The target was an OB domain-containing protein from Candidatus Lokiarchaeota archaeon.

Target sequence: MENQFAKQKVIQDITNEDVRVQVNGYIKNIQDDNAFILDDKSGELKVDLESLETPFEYEKGDLVKVIGDLRITTSGEKILNGEIILDISGLNFKYYQKLYQLKKDILQNENV

Starting minibinder sequence: SERARIVRKIMLYIIDKLMSLPLSSLAEHERMARYYQREAAKKYPPDIAKAAADLIIASLKKGQ

Modelled complex:
């Protein structure tokens, strides 16, 4: 049963208090069968594939949703433990970016 | 104003929901924004929930 508490986050908004997230983005770099870099234009996030429940069948440039737990390395790097990866090529990333920017604008408005 | 504060709160709620879905067309975004507007109207005044959704939809239409 999928964990319903995976919060939808953009990479830039991820903090040390986030535990389980879902992140939408493009696969930027694939590091063998072990990891890849996810880029959602707000930032880059390393995704570890050790816990992946399905075969990794994606390529650079694919638009995916990654669900899993965040961990922090000894150097302070945040890594997403990719348990579930879904093809979301049907998602309009331009509208997704507009929603992200609108959210950011609202959060920066302290006076209304 | 208190109205503006509640509008922003509902907007953030709706935006988070839309960002979590694999939506494609403008029509799909509008339909889901209206759905979550109605969910918000269960806790907030319906006219304020509508205003929040209207602002989101207008932003998505900008530059079309």
């Amino acid at each position: 049963m999928e964990n319903q508490f995976a919060k939808q986050k953009v990479i830039q908004d991820i903090t040390n208090e986030d535990v389980r997230v879902q992140v939408n983005g493009y696969i930027k770099n694939i590091q063998d069968d072990n990891a890849f870099i996810l880029d959602d234009k707000s930032g880059e996030l390393k995704v570890d594939l050790e816990s992946l429940e399905t075969p990794f069948e994606y390529e650079k440039g694919d638009l995916v949703k990654v669900i899993g737990d965040l961990r922090i390395t000894t150097s302070g790097e945040k890594i997403l433990n990719g348990e579930i990866i879904l093809d979301i090529s049907g998602l309009n990333f331009k509208y997704y970016q507009k929603l992200y920017q609108l959210k950011k604008d609202i959060l920066q408005n302290e006076n209304v | 104003s208190e109205r503006a504060r509640i509008v922003r709160k509902i907007m953030l709620y709706i935006i988070d929901k839309l960002m979590s879905l694999p939506l494609s067309s403008l029509a799909e975004h509008e339909r889901m924004a209206r759905y979550y507007q109605r969910e918000a109207a269960k806790k907030y005044p319906p006219d304020i929930a509508k205003a929040a959704a209207d602002l989101i939809i207008a932003s998505l239409k900008k530059g079309q």

All structures and effects on binding described here were predicted by computer, and none was measured.

## Design 1

With Ser24Ile + Ser25Val + Leu26Val, the binder was predicted to grip the target worse than the starting sequence, which remained the template, the best design so far. Binder Ile24 kept a backbone hydrogen bond to target Asn92 but, lacking serine's hydroxyl, lost the bond to the Gly90 backbone, which may have contributed. Val25 only grazed the target, and Val26 still lay against its Tyr95.

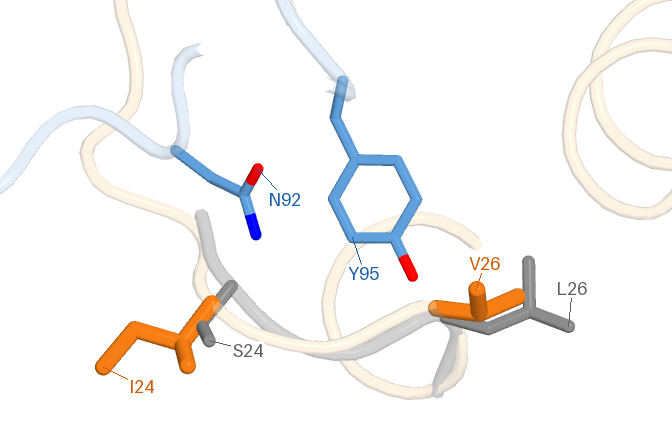
Ser24Ile and Leu26Val near target Asn92 and Tyr95, with the old binder overlaid on the new pose (old side chains gray, new ones orange, target residues blue). Dashes in these pictures mark polar contacts in a single prediction; a bond that most other predictions lack is treated as absent in the text.

## Design 2

Compared with the template, Ile15Lys + Asp16Ile + Leu23Lys produced far looser predicted binding. No reliable pose emerged, so only the old contacts offered clues. In the binder's first helix, Ile15 had nestled against target Leu99, Leu102 and Lys103, and Asp16 had formed a salt bridge with Lys103. Putting a charge on that greasy surface while removing the bridge was plausibly costly. Binder Leu23, in the following loop, had shared a backbone hydrogen bond with target Asn92.

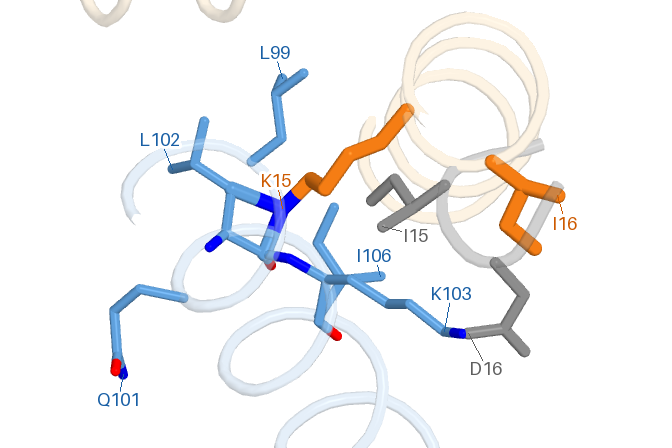
Ile15Lys and Asp16Ile with target Leu99, Leu102, Lys103 and Ile106.

## Design 3

Ile10Val + His29Tyr + Pro46Ala boosted predicted binding, and this design became the template. In the binder's second helix, His29 had touched target Tyr95, whereas the larger tyrosine ring reached Leu99 as well. That extra nonpolar cover was the likeliest cause, since positions 10 and 46 made no lasting target contact, though no replacement was tested alone. Binder Gln64 lost its hydrogen bond to target Tyr95.

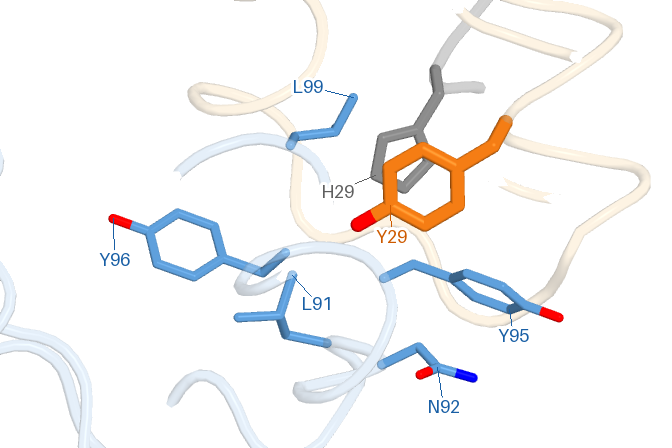
His29Tyr with target Tyr95, Tyr96 and Leu99.

## Design 4

For the Arg8Tyr + Leu12Ile + Ile15Thr variant, expected binding was on par with the template's, and the template was kept. Binder Tyr8 rested on target Ile106 as arginine had, and Ile12 preserved leucine's contacts with Lys103, Ile106 and Leu107. The smaller Thr15 held only target Leu99, while binder Ile56 gained contact with Leu102, perhaps compensating.

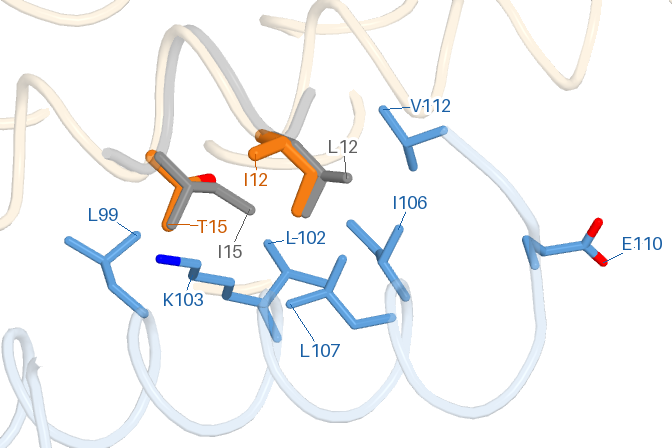
Leu12Ile and Ile15Thr with target Leu99, Leu102, Lys103, Ile106 and Leu107.

## Design 5

With Leu12Tyr + Ile15Leu + Leu26Lys, predicted binding went down, and the replacements were dropped. Binder Tyr12 kept target Lys103 and Leu107 but lost Ile106, suggesting that a flat ring fitted there less well than a branched chain. Leu15 matched isoleucine's contacts. Lys26 still leaned on target Tyr95, although it brought a charge to a previously nonpolar contact.

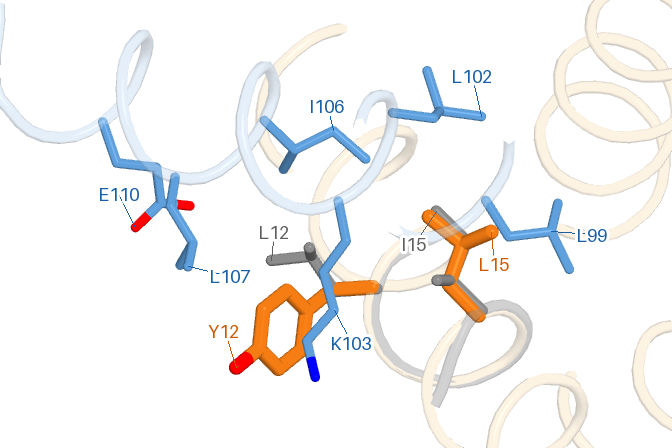
Ile15Leu and Leu12Tyr with target Leu99, Leu102, Lys103, Ile106 and Leu107.

## Design 6

With Leu26Ile + Lys43Ile + Gly63Asn, predicted binding got neither stronger nor weaker, so the template stood. Binder Ile26, as large and as greasy as leucine, lay against target Tyr95 in its place. Positions 43 and 63 had no persistent contact with the target before or after.

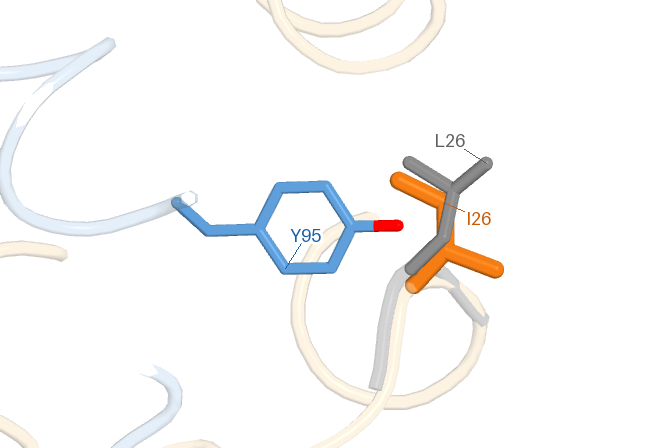
Leu26Ile beside target Tyr95.

## Design 7

With Leu12Phe + Leu18Glu + Lys62Arg, the binder was predicted to hold the target less well, and the template was unchanged. Binder Phe12 lost target Ile106, just as tyrosine had. Leu18 had covered target Leu99, but the charged Glu18 scarcely met it. Either loss could have mattered. Arg62 retained the hydrogen bond to target Lys98, which came from the binder's backbone.

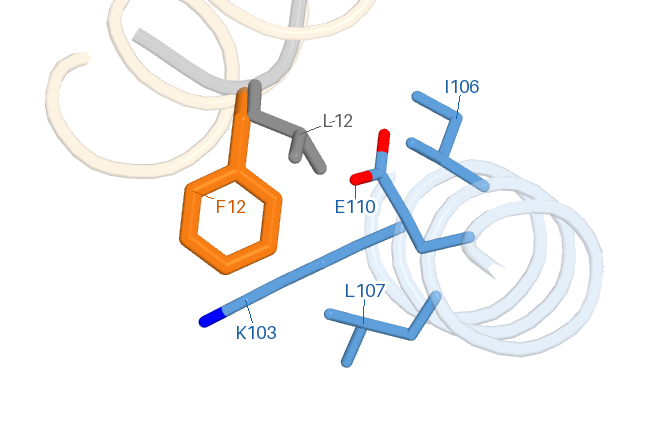
Leu12Phe with target Lys103, Ile106 and Leu107.

## Design 8

Relative to the template, Leu21Phe + Leu26Val + Tyr29Leu gave looser modelled binding and was set aside. Binder Leu29 touched target Tyr95 but no longer reached Leu99, supporting the idea that tyrosine's reach was useful. Val26 stayed on Tyr95 with a smaller side chain, and Phe21, like leucine, merely brushed target Leu91. Binder Met19 also lost a contact it had with target Gln8.

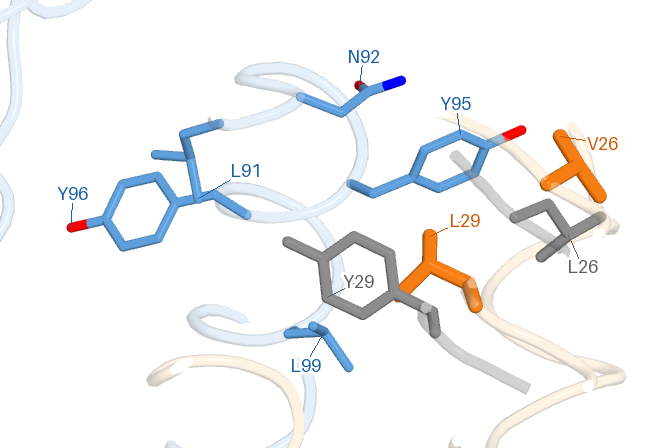
Tyr29Leu and Leu26Val with target Tyr95, Tyr96 and Leu99.

## Design 9

Met19Lys + Ser24Pro + Lys50Gln sharply reduced predicted binding and was discarded. Binder Met19 had spread across target Gln8, Tyr96, Leu99 and Tyr100. Lysine kept only Leu99 and put its positive charge near target Lys103, where repulsion was likely. Pro24, which has no backbone NH, lost serine's hydrogen bond to target Asn92. Position 50 stayed out of the interface, so the other replacements were the probable causes.

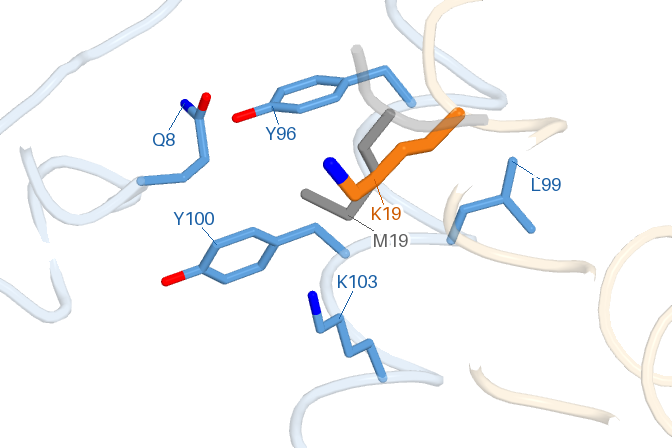
Met19Lys with target Gln8, Tyr96, Leu99, Tyr100 and Lys103.

## Design 10

For Leu12Phe + Ile15Val + Tyr29Val, binding was expected to be weaker than that of the template, which was retained. Binder Phe12 again missed target Ile106, while Val15 kept isoleucine's partners. The short Val29 lost target Leu99 and hardly reached Tyr95, and binder Leu60 shifted its packing from Tyr95 to Lys98. Thinner cover on Tyr95 and Ile106 may have explained the decline.

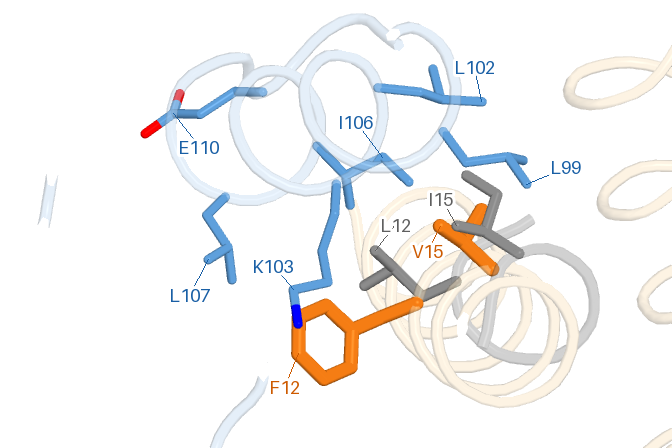
Ile15Val and Leu12Phe with target Leu99, Leu102, Lys103, Ile106 and Leu107.

## Design 11

Predicted binding fell with Leu23Glu + Leu26His + Lys62Glu, and the template stayed. Binder His26 kept contact with target Tyr95 and added a hydrogen bond to it, while Glu62 preserved the backbone bond to Lys98. Glu23, however, lost the backbone pairing with target Asn92. Leucine's side chain may have helped hold the loop in position for that bond.

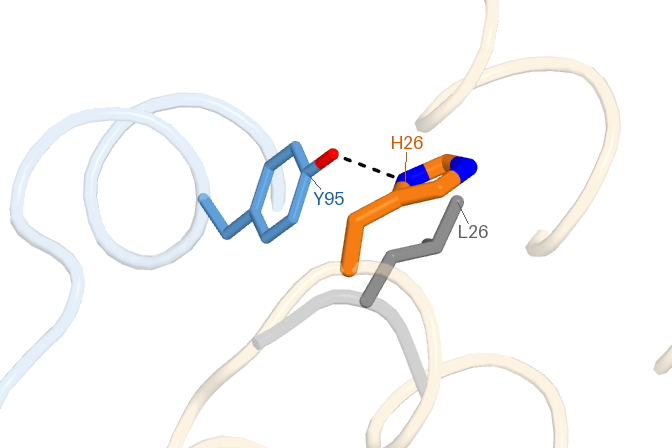
Leu26His beside target Tyr95.

## Design 12

The effect of Leu18Ala + Met19Asn + Leu60Ile was weaker predicted binding, so none was carried forward. Binder Ala18 was almost out of reach of target Leu99, and the short, polar Asn19 kept only Tyr96 among methionine's partners. In the third helix, Ile60 reproduced leucine's packing on target Tyr95 and Leu99 and its backbone bond to Lys98. The loss therefore seemed to come from the first helix.

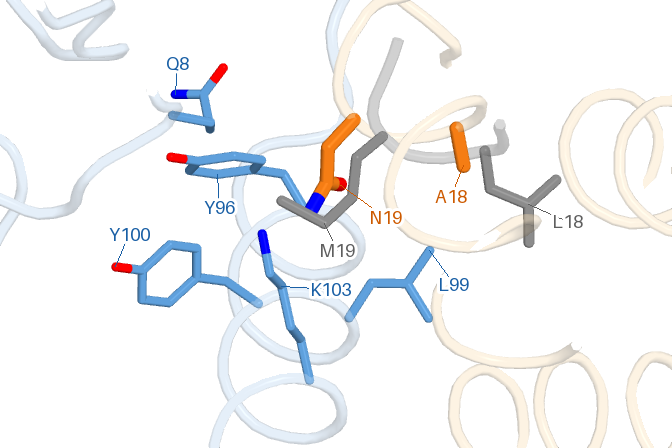
Met19Asn and Leu18Ala with target Gln8, Tyr96, Leu99 and Tyr100.

## Design 13

With Leu23Lys + Leu60Phe + Gln64Tyr, the binder's predicted grip was far worse, and the template was kept. Binder Lys23 touched target Gly90 but lost the backbone bond to Asn92. Phe60 still covered target Tyr95 and Leu99, yet both it and binder Lys62 lost their backbone bonds to Lys98, perhaps because the ring displaced the chain. A new bond from binder Ser59 to Lys98, and Tyr64 settling on target Lys94 and Tyr95, apparently did not compensate.

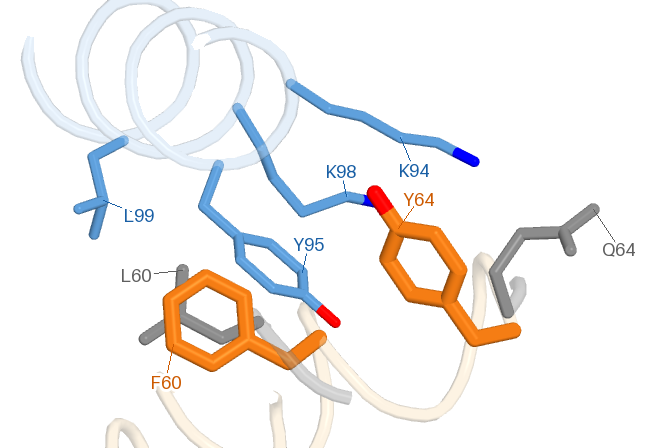
Leu60Phe and Gln64Tyr with target Lys94, Tyr95, Lys98 and Leu99.

## Design 14

Against the template, Ile15Tyr + Pro22Arg + Leu26Lys produced much looser predicted binding and was dropped. Binder Tyr15 added target Ile106 to its partners, Arg22 bonded to the Asp87 backbone and lay along Ile88, Gly90 and Leu91, and Lys26 stayed on Tyr95. However, binder Met11 lost target Leu102, and Leu60 lost Tyr95. The bulky Tyr15 may have crowded the interface, but the contacts did not readily explain so large a fall.

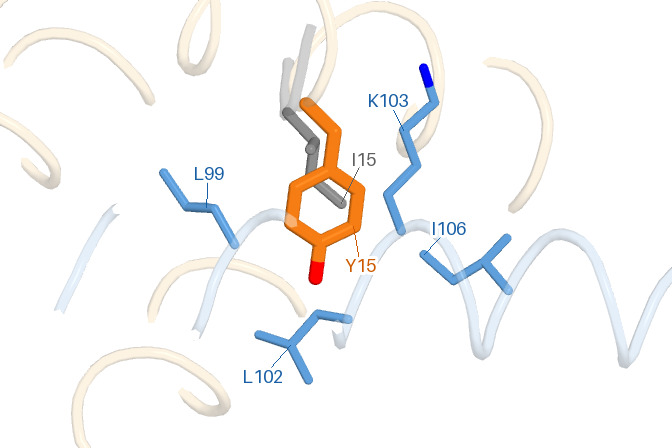
Ile15Tyr with target Leu99, Leu102, Lys103 and Ile106.

## Design 15

Asp16Asn + Leu26Val + Tyr29Gln reduced predicted binding, leaving the template in place. Binder Asn16 traded the salt bridge with target Lys103 for a neutral hydrogen bond. Val26 and Gln29 both touched target Tyr95, but Gln29 missed Leu99, as leucine and valine had at that position. Binder Lys62 also lost its backbone bond to target Lys98. Any of these changes could have contributed.

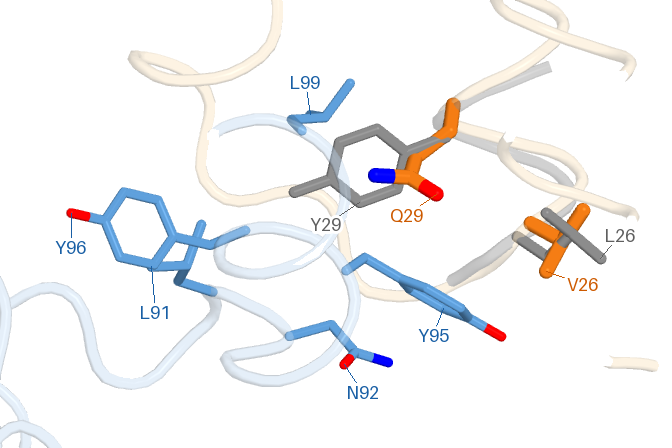
Tyr29Gln and Leu26Val with target Tyr95, Tyr96 and Leu99.

## Design 16

For Ser20Asp + Pro22Ile + Ser59Tyr, binding was expected to be stronger than the template's, and this design took over. Binder Asp20 hydrogen-bonded to target Gln8, where serine had made no stable contact. Pro22 had only skimmed the target loop, whereas the branched, nonpolar Ile22 settled on Ile88, Gly90 and Leu91. Tyr59 turned serine's glancing contact into packing on target Lys98 and Leu102, with a backbone bond to Lys98. Each replacement added contact, so the credit could not be assigned to one.

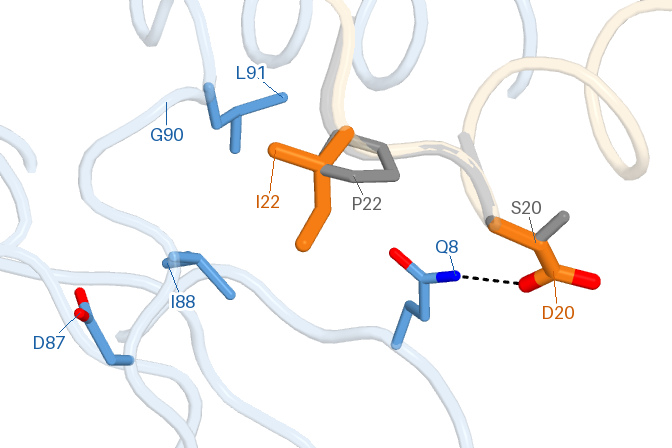
Pro22Ile and Ser20Asp with target Gln8, Ile88, Gly90 and Leu91.

## Design 17

With Leu23Tyr + Ser24Tyr + Leu26Met, predicted binding dropped steeply from the new template, which was retained. Binder Tyr23 moved onto target Gly90, Tyr24 made only faint contact, and both lost their backbone hydrogen bonds to Asn92. The rings probably disturbed the loop's fit. Met26 remained on target Tyr95, while binder Tyr59 lost its backbone bond to Lys98.

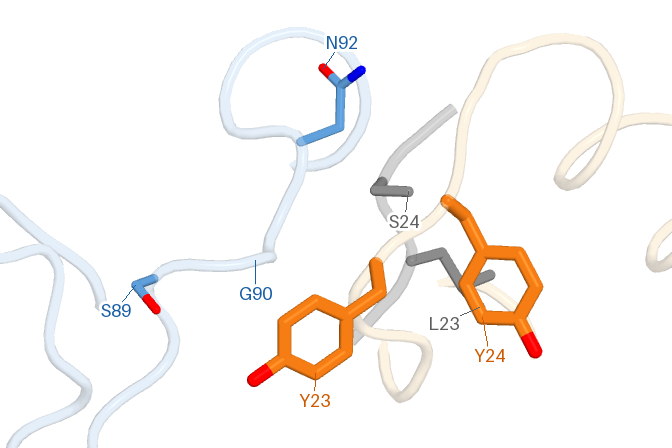
Leu23Tyr and Ser24Tyr with target Ser89, Gly90 and Asn92.

## Design 18

Met11Ile + Ile15Leu + Lys61Asp was predicted to leave binding about the same, and the template stood. Binder Ile11 kept target Ile106 but lost Leu102, Leu15 retained isoleucine's partners, and Asp61 gave up only a marginal contact with Lys98. Binder Leu12 lost target Lys103 and Tyr59 lost its bond to Lys98, but Met19 picked up Lys103 and Leu55 picked up Leu102, possibly balancing the losses.

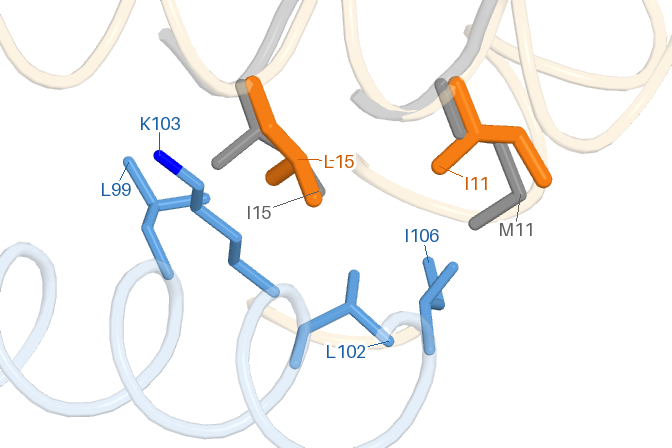
Ile15Leu and Met11Ile with target Leu99, Leu102, Lys103 and Ile106.

## What the predictions favored

Design 16 was the best overall, with a confidently modelled interface and far stronger predicted binding than the start. It carried Ile10Val + His29Tyr + Pro46Ala from design 3, together with Ser20Asp + Pro22Ile + Ser59Tyr.

Final sequence: SERARIVRKVMLYIIDKLMDLILSSLAEYERMARYYQREAAKKYPADIAKAAADLIIAYLKKGQ

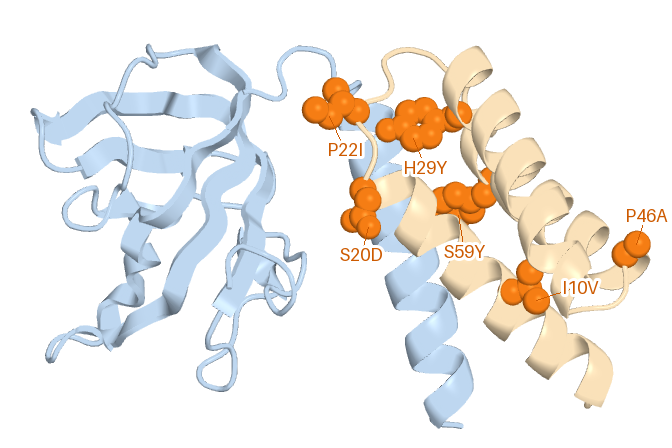
The final complex, with the target pale blue, the binder pale orange and side chains that differ from the start as orange spheres.

The predictions favored nonpolar cover along the target helix from Tyr95 to Leu107. On the binder, this meant leucine or isoleucine at 12 and 26, a modestly sized, uncharged residue at 15, and Leu18, Met19 and Leu60 around target Leu99. Tyrosine suited position 29, where it spanned target Tyr95 and Leu99, and 59, beside Lys98 and Leu102. Binder Ile22 extended the cover onto the target's Ile88 to Leu91 loop.

The favored polar contacts were binder Asp16 with target Lys103, Asp20 with Gln8, and backbone hydrogen bonds from Leu23 and Ser24 to Asn92 and from positions 59, 60 and 62 to Lys98.

Because replacements came in groups, the warnings were inferences. The predictions disfavored binders with rings at 12, 15 or 60, lysine at 15 or 19, short or polar residues at 18 and 19, valine or lysine at 26, or smaller residues at 29. Every design that replaced Leu23 or Ser24 had weaker predicted binding, and added contacts elsewhere did not rescue those that lost the backbone pairing with target Asn92.